The target was the MazG nucleotide pyrophosphohydrolase of the Pseudomonas syringae group.

Target sequence: MHCNIQILDSEENPWFIGKRDWPAEMVLKLAAERLPKAQELGLNKMQDAIPAFGSALAEVAKNNGSQDDIDKAVFELLMITCVIEQCMGIEADVLTHRDFNFVIYDTGAVRYDRVEAHHA

Starting nanobody, numbered sequentially along the chain: QVQLVESGGGLVQAGGSLRLSCAASGSISSFSSMGWYRQAPGKQRELVAVIISGRRINYADSVEGRSTISSDNAKNTVYLQLSSLKPEDTAVYYCNANLFLLALEGDEGDYWGQGTQVTVSS

Computed backbone of the complex, before any changes:
């Protein structure tokens, strides 16, 4: 599962560009196991859950966070996104072929898109 | 290794208030979640309140409007303010922290305190 991240300044110019890649089976297995806990914690009803994790990533990257801290923040953003998608009824086999492009705005807003992949 | 120590429990009259504290041995800003659970005698442990990514708060329906969760990063402490207490709020209250998003009980990065007793008399 490929994850492309851009963090924008107030003029919408990227000041951080990153790529991460994790096994889709691993990410989706972890998300599925955590789906009941996500529902218990009300994450599926939190309108700003994804933006909160996007903002956390932006702060880590801005404050000269370690590579490990950045990796954790990207993984957490990806995990919460997959959990929310599954809470919305998106099946795991649909998510298996999904790459994510995250755009994190200076306002704290997050946009993410599915990228249609040519991957085998 | 993270240690969580709860304090502020005790005996309180119905309608009263308490503030519970959870002091962490490390920086609380590194946790994906911190919160409070409670367990009454003969019942399963249930969520009371949680802070997710230091910003997003969720309350159980049973305490919504009667509880406030907050954090002080400088003191590495999370607080639970309980008000309008009822005898039904009598339980052991546990602090919980997770390094990873929604770590399951027993997973690496899932930390629990020893609990603090809250007893609400009528």
């Amino acid at each position: 599962m490929h994850c492309n991240i851009q963090i924008l300044d107030s003029e919408e110019n990227p000041w951080f560009i990153g790529k991460r890649d994790w096994p889709a089976e691993m990410v989706l297995k972890l998300a599925a196991e955590r789906l009941p806990k996500a529902q218990e914690l009300g994450l599926n009803k939190m309108q700003d859950a994804i933006p909160a994790f996007g903002s956390a990533l932006a702060e880590v990257a801005k404050n000269n966070g370690s590579q490990d801290d950045i990796d954790k923040a990207v993984f957490e953003l990806l995990m919460i996104t997959c959990v929310i998608e599954q809470c919305m009824g998106i099946e795991a086999d649909v998510l298996t072929h999904r790459d994510f492009n995250f755009v994190i705005y200076d306002t704290g807003a997050v946009r993410y898109d599915r990228v249609e992949a040519h991957h085998a | 290794q993270v240690q969580l120590v709860e304090s502020g429990g005790g005996l309180v009259q119905a309608g009263g208030s308490l503030r519970l504290s959870c002091a962490a041995s490390g920086s609380i800003s590194s946790f994906s979640s911190m919160g409070w659970y409670r367990q009454a005698p003969g019942k399963q442990r249930e969520l009371v309140a949680v802070i997710i990514s230091g910003r997003r708060i969720n309350y159980a329906d049973s305490v919504e409007g009667r509880s406030t969760i907050s954090s002080d990063n400088a003191k590495n402490t999370v607080y639970l303010q309980l008000s309008s207490l009822k005898p039904e709020d009598t339980a052991v209250y546990y602090c919980n922290a997770n390094l990873f998003l929604l770590a399951l009980e027993g997973d690496e990065g899932d930390y629990w305190g020893q609990g603090t007793q809250v007893t609400v008399s009528s």

All structures and outcomes described here came from computational prediction of the interface, and none was measured.

## Candidate 1

Changing Ser32 to Arg in CDR1 and Asp107 to Trp in CDR3 gave a large predicted loss. Ser32 had hydrogen-bonded to target Glu76, and Asp107 had formed a salt bridge with target Arg34. The variant could not be placed reliably, possibly because both polar contacts gave way to much bulkier side chains.

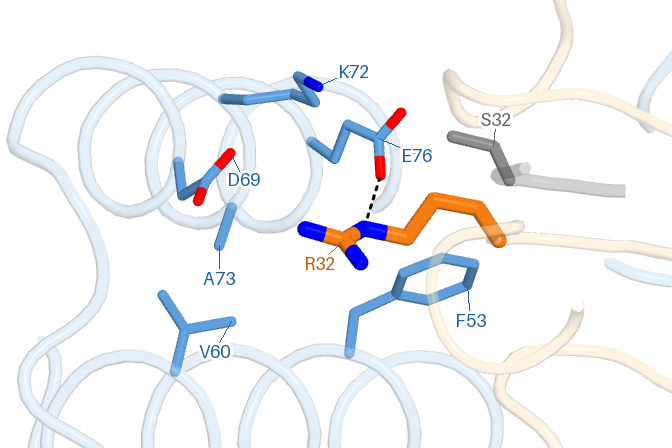
Ser32 to Arg near target Lys72 and Glu76, with the old side chain gray, the new one orange and target residues blue. Only one of the repeated predictions is pictured each time, with dashes for its possible hydrogen bonds; the discussion ignores those that don't recur across predictions.

## Candidate 2

Asn58 to Leu, in CDR2, was predicted to impair binding severely. Asn58 had lain against target Met46 and hydrogen-bonded to the backbone of target Leu41. Leucine cannot make that bond, which may have mattered in this setting, but no dependable pose emerged to confirm it.

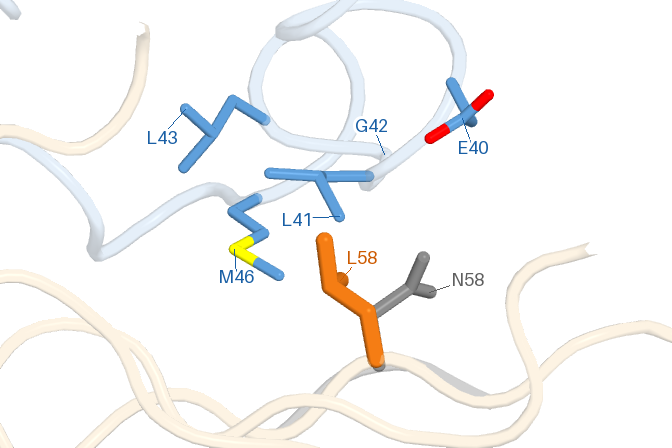
Asn58 to Leu, overlaid on the earlier pose, near target Leu41 and Met46.

## Candidate 3

With Asn98 to Tyr and Leu102 to Trp in CDR3, the nanobody ranked worse. Tyr98 rested on target Lys37, which Asn98 had only grazed. However, the pose shifted, and Trp102 met target Phe75 instead of Arg34, Lys37 and Ala38, perhaps being too large for leucine's site. Binder Leu101 also lost target Phe53.

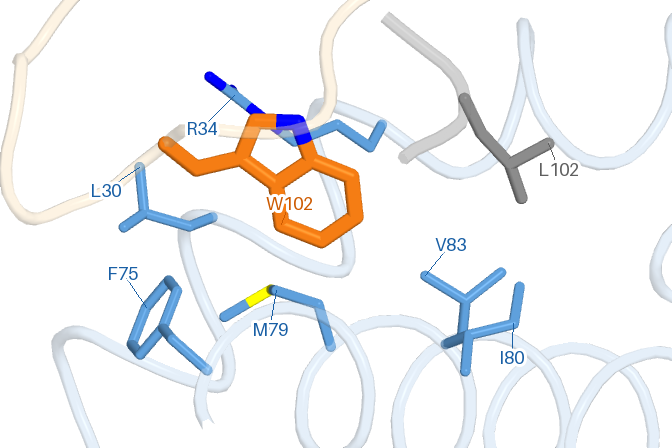
Leu102 to Trp, with the old binder overlaid on the new pose, near target Arg34 and Phe75.

## Candidate 4

Asn58 to Tyr in CDR2, with Asn96 to Ser and Leu101 to Ile in CDR3, ranked far worse. Asn96 had lacked a steady contact, whereas Asn58 had held the target's Leu41 backbone and Leu101 had packed against target Phe53. Without a credible pose, the three effects could not be separated.

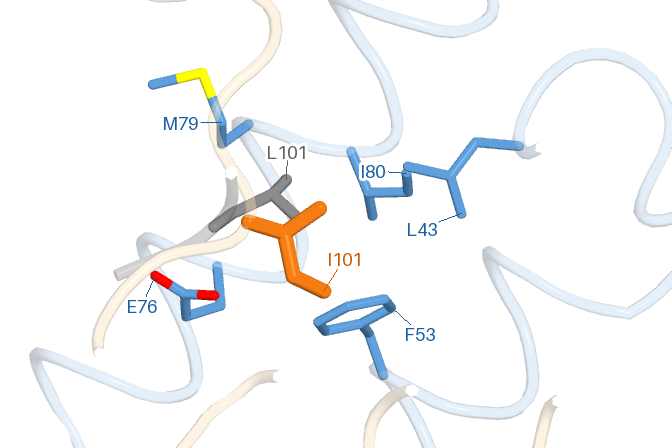
Leu101 to Ile, overlaid on the earlier pose, near target Phe53 and Ile80.

## Candidate 5

The CDR2 pair Ile52 to Asn and Ser53 to Tyr was expected to make a much weaker binder. Ile52 had covered target Leu43 and Phe53, while Ser53 had only brushed the target. The pose was unresolved, but a polar amide plausibly suited that hydrophobic patch poorly.

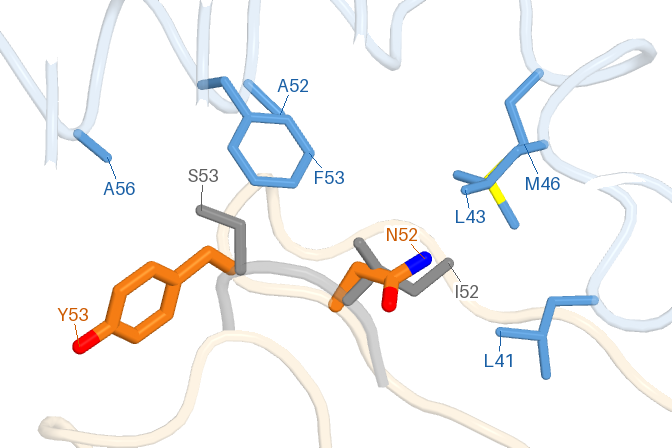
Ile52 to Asn and Ser53 to Tyr, overlaid on the earlier pose, near target Leu43, Ala52 and Phe53.

## Candidate 6

Val50 to Leu and Ser53 to Trp in CDR2, plus Leu99 to Pro in CDR3, produced a predicted loss. Val50 had touched target Leu41, and the Leu99 backbone had hydrogen-bonded to target Lys72. Proline's rigidity or the added CDR2 bulk could have interfered, though the placement was too uncertain to tell.

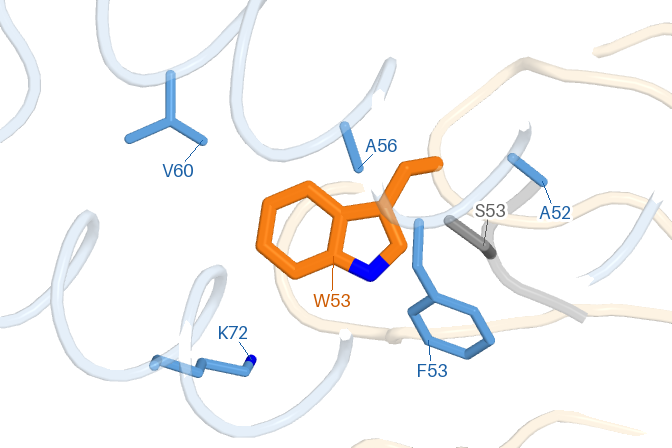
Ser53 to Trp near target Ala52, Phe53 and Ala56.

## Candidate 7

Val50 to Tyr and Asn58 to Tyr in CDR2, with Phe100 to Ser in CDR3, were predicted to bind far worse. Phe100 had scarcely reached target Glu76. Val50 and Asn58 had both contacted target Leu41, where two rings may have been too crowded, although no trustworthy pose was obtained.

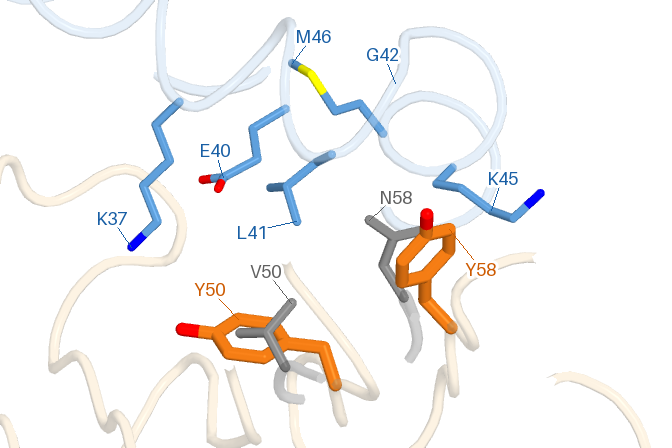
Val50 to Tyr and Asn58 to Tyr near target Glu40, Leu41 and Met46.

## Candidate 8

Ser33 to Ala in CDR1 and Arg56 to Tyr in CDR2 were predicted to improve binding. Position 33 had no steady contact either way. Arg56 had formed a salt bridge with target Asp48, whereas Tyr56 packed against target Met46, Asp48 and Ala49 and hydrogen-bonded to the Met46 backbone. Binder Ser53 and Arg55 also settled against target Ala52. Broader packing may have outweighed the lost charge pair and weakened framework contacts with target Glu40. This became the working design.

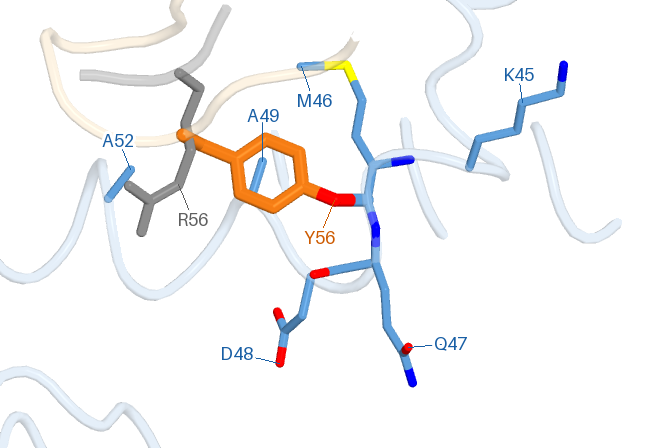
Arg56 to Tyr near target Met46, Asp48 and Ala49.

## Candidate 9

A large predicted loss followed Leu99 to Ile, Phe100 to His and Leu101 to Arg in CDR3. Leu99 and Phe100 had been peripheral, but Leu101 had nestled among target Phe53, Met79 and Ile80. Placing a charge there was a likely cause, although the variant had no convincing pose.

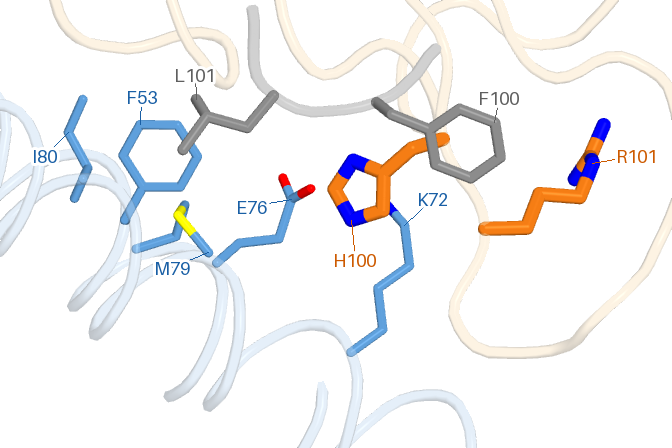
Phe100 to His and Leu101 to Arg, overlaid on the earlier pose, near target Phe53, Glu76 and Ile80.

## Candidate 10

Asn98 to Ser, Leu101 to Tyr and Leu102 to Ile, all in CDR3, ranked worse. Position 98 remained marginal. In a shifted pose, Tyr101 left the hydrophobic pocket for target Lys72, Phe75 and Glu76, and Ile102 moved to target Leu30. The pocket may have disfavored a hydroxyl, or the neighboring site a β-branched residue.

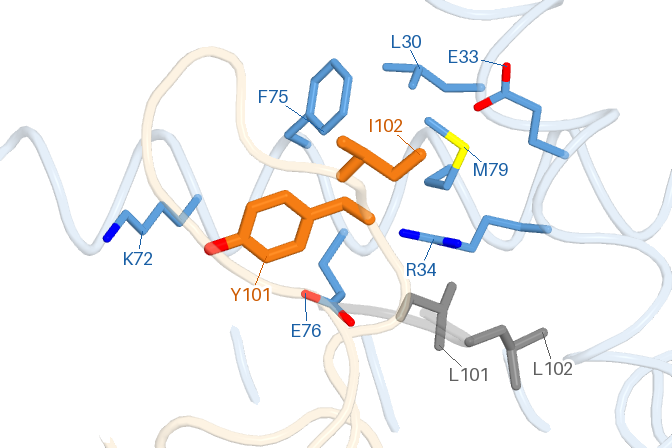
Leu101 to Tyr and Leu102 to Ile, with the old binder overlaid on the new pose, near target Leu30, Phe75 and Glu76.

## Candidate 11

Ser53 to Phe and Asn58 to Leu in CDR2, with Leu101 to Phe in CDR3, gave a predicted gain. Binder Phe53 extended serine's contacts with target Ala52 and Phe53 to Ala56 and Glu76. Phe101 packed against target Phe53 and Ile80, keeping its backbone hydrogen bonds to Arg34 and Glu76. Leu58 gave up the bond to target Leu41 and lay against Lys45.

The two rings probably covered the nonpolar surface well, but neither was tested alone. Leu58 had ranked far worse by itself, so its effect apparently depended on context. All three joined the working design.

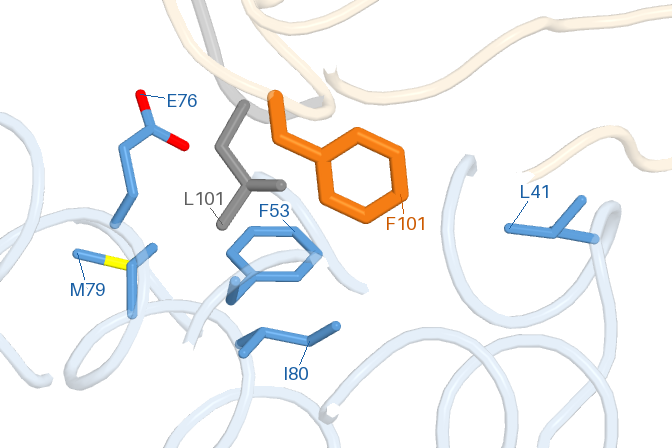
Leu101 to Phe near target Leu41, Phe53 and Ile80.

## Candidate 12

Ser32 to Gln in CDR1 was expected to give a weaker binder. Serine had hydrogen-bonded to target Lys72 and Glu76, whereas glutamine made only glancing contact with Glu76. Binder Leu99 and Phe100 also lost contacts with Lys72, suggesting that a short side chain fitted this spot better.

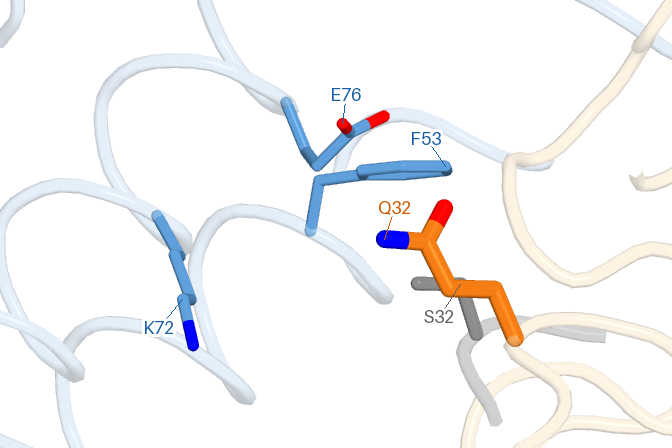
Ser32 to Gln near target Lys72 and Glu76.

## Candidate 13

Tyr56 to Gln in CDR2, with Leu102 to Phe and Leu104 to Phe in CDR3, ranked far worse. Gln56 lost the ring's packing against target Ala49 and Ala52. As the pose shifted, Phe102 entered the target's Phe53 and Ile80 pocket, and Phe104 moved from target Glu33 to Leu30. Hydrogen bonds to target Lys72 disappeared, so the enlarged loop may have slipped out of register.

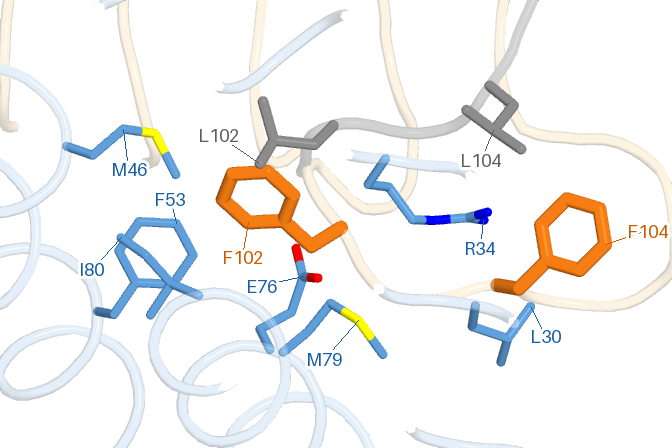
Leu102 to Phe and Leu104 to Phe, with the old binder overlaid on the new pose, near target Leu30, Arg34 and Phe53.

## Candidate 14

Phe53 to Tyr in CDR2, with Phe101 to Leu and Ala103 to Ser in CDR3, was predicted to bind much worse. Tyr53 gained a hydrogen bond to target Glu76, and Ser103 kept the backbone bond to target Lys37. Leu101 traded target Ile80 for Leu41 and Leu43, and polar contacts with target Lys45 and Lys72 were lost elsewhere. These mixed changes did not fully explain the size of the loss.

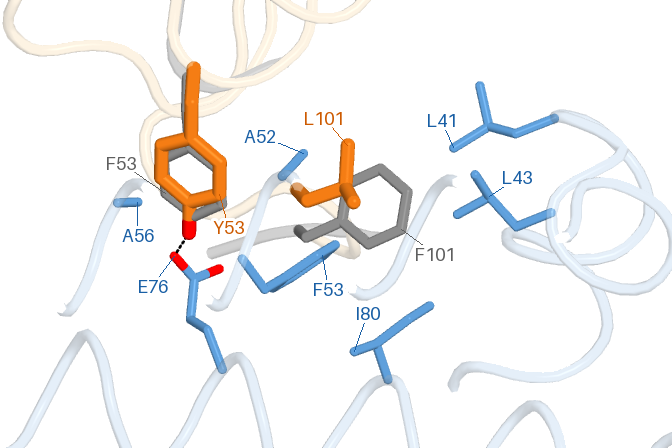
Phe53 to Tyr and Phe101 to Leu near target Leu43, Phe53, Glu76 and Ile80.

## Candidate 15

Phe101 to Arg and Asp110 to Gln in CDR3 brought a large predicted loss. The nanobody adopted a different pose, with Arg101 paired with target Asp71 and position 110 losing its light contact with target Lys37. As in candidate 9, arginine seemed incompatible with the hydrophobic pocket.

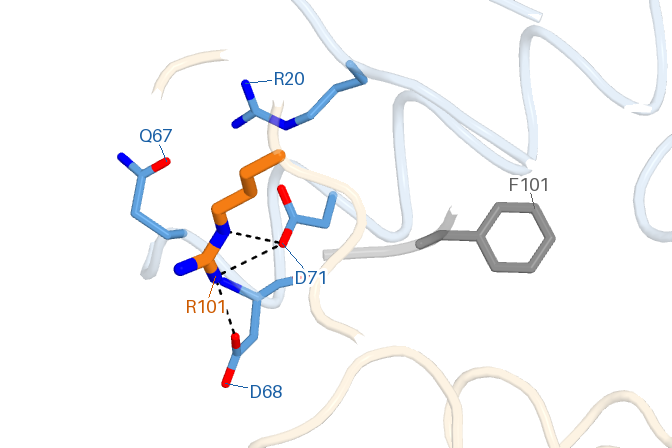
Phe101 to Arg, with the old binder overlaid on the new pose, near target Asp68 and Asp71.

## Candidate 16

Leu104 to Pro in CDR3 was predicted to bind better. Both residues packed against target Glu33, while binder Phe101 gained contact with target Leu41 and framework Tyr37 with target Glu40. Proline may have stiffened the loop in a favorable shape. The substitution was retained.

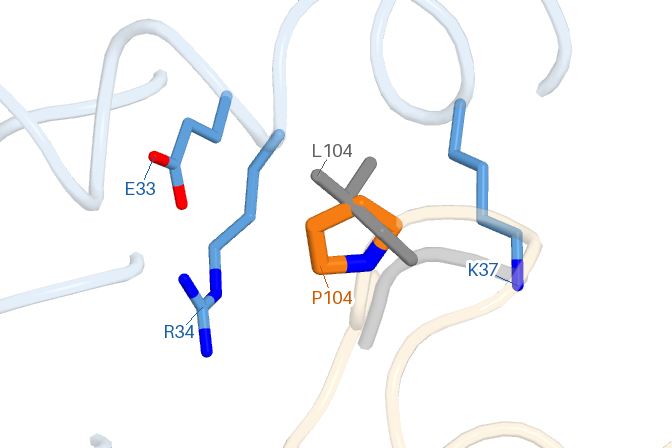
Leu104 to Pro near target Glu33, Arg34 and Lys37.

## Final design and target preferences

Candidate 16 was the best overall and ranked far better than the start, with a moderately confident predicted interface. It carried Ser33 to Ala, Ser53 to Phe, Arg56 to Tyr, Asn58 to Leu, Leu101 to Phe and Leu104 to Pro.

Final sequence: QVQLVESGGGLVQAGGSLRLSCAASGSISSFSAMGWYRQAPGKQRELVAVIIFGRYILYADSVEGRSTISSDNAKNTVYLQLSSLKPEDTAVYYCNANLFFLAPEGDEGDYWGQGTQVTVSS

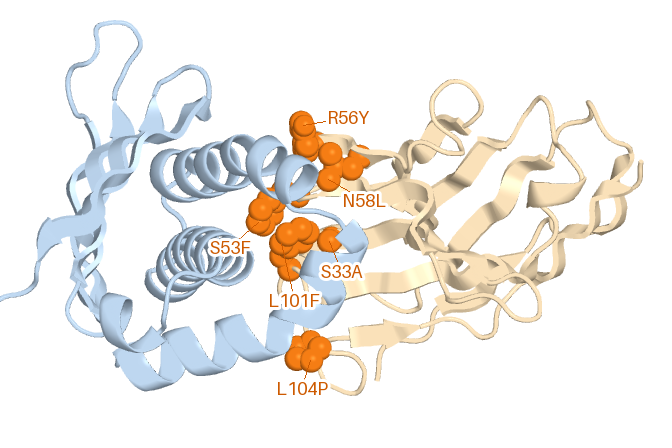
The final complex, with the target pale blue, the binder pale orange and side chains differing from the start as orange spheres.

The predictions favored a hydrophobic center on this largely helical surface. Binder Phe101 sat against target Leu41, Phe53 and Ile80, with binder Ile52 and Phe53 also covering target Phe53. They further favored tyrosine at binder position 56, over target Asp48 to Ala52, leucine at 102, against target Arg34 to Ala38, and proline at 104. Around this center, a small Ser32 hydrogen-bonded to target Glu76, and the CDR3 backbone engaged target Arg34, Lys37, Lys72 and Glu76. Binder Arg45, Arg55, Asp61 and Asp110 formed salt bridges with target Glu40, Glu59, Lys45 and Lys37, respectively.

The predictions disfavored longer side chains at binder position 32, polar or charged ones at 52 and 101, and aromatic rings at 102, although most of that evidence came from combined substitutions. Leucine at 58 was tolerated only in the later design, alongside Phe53, Tyr56 and Phe101.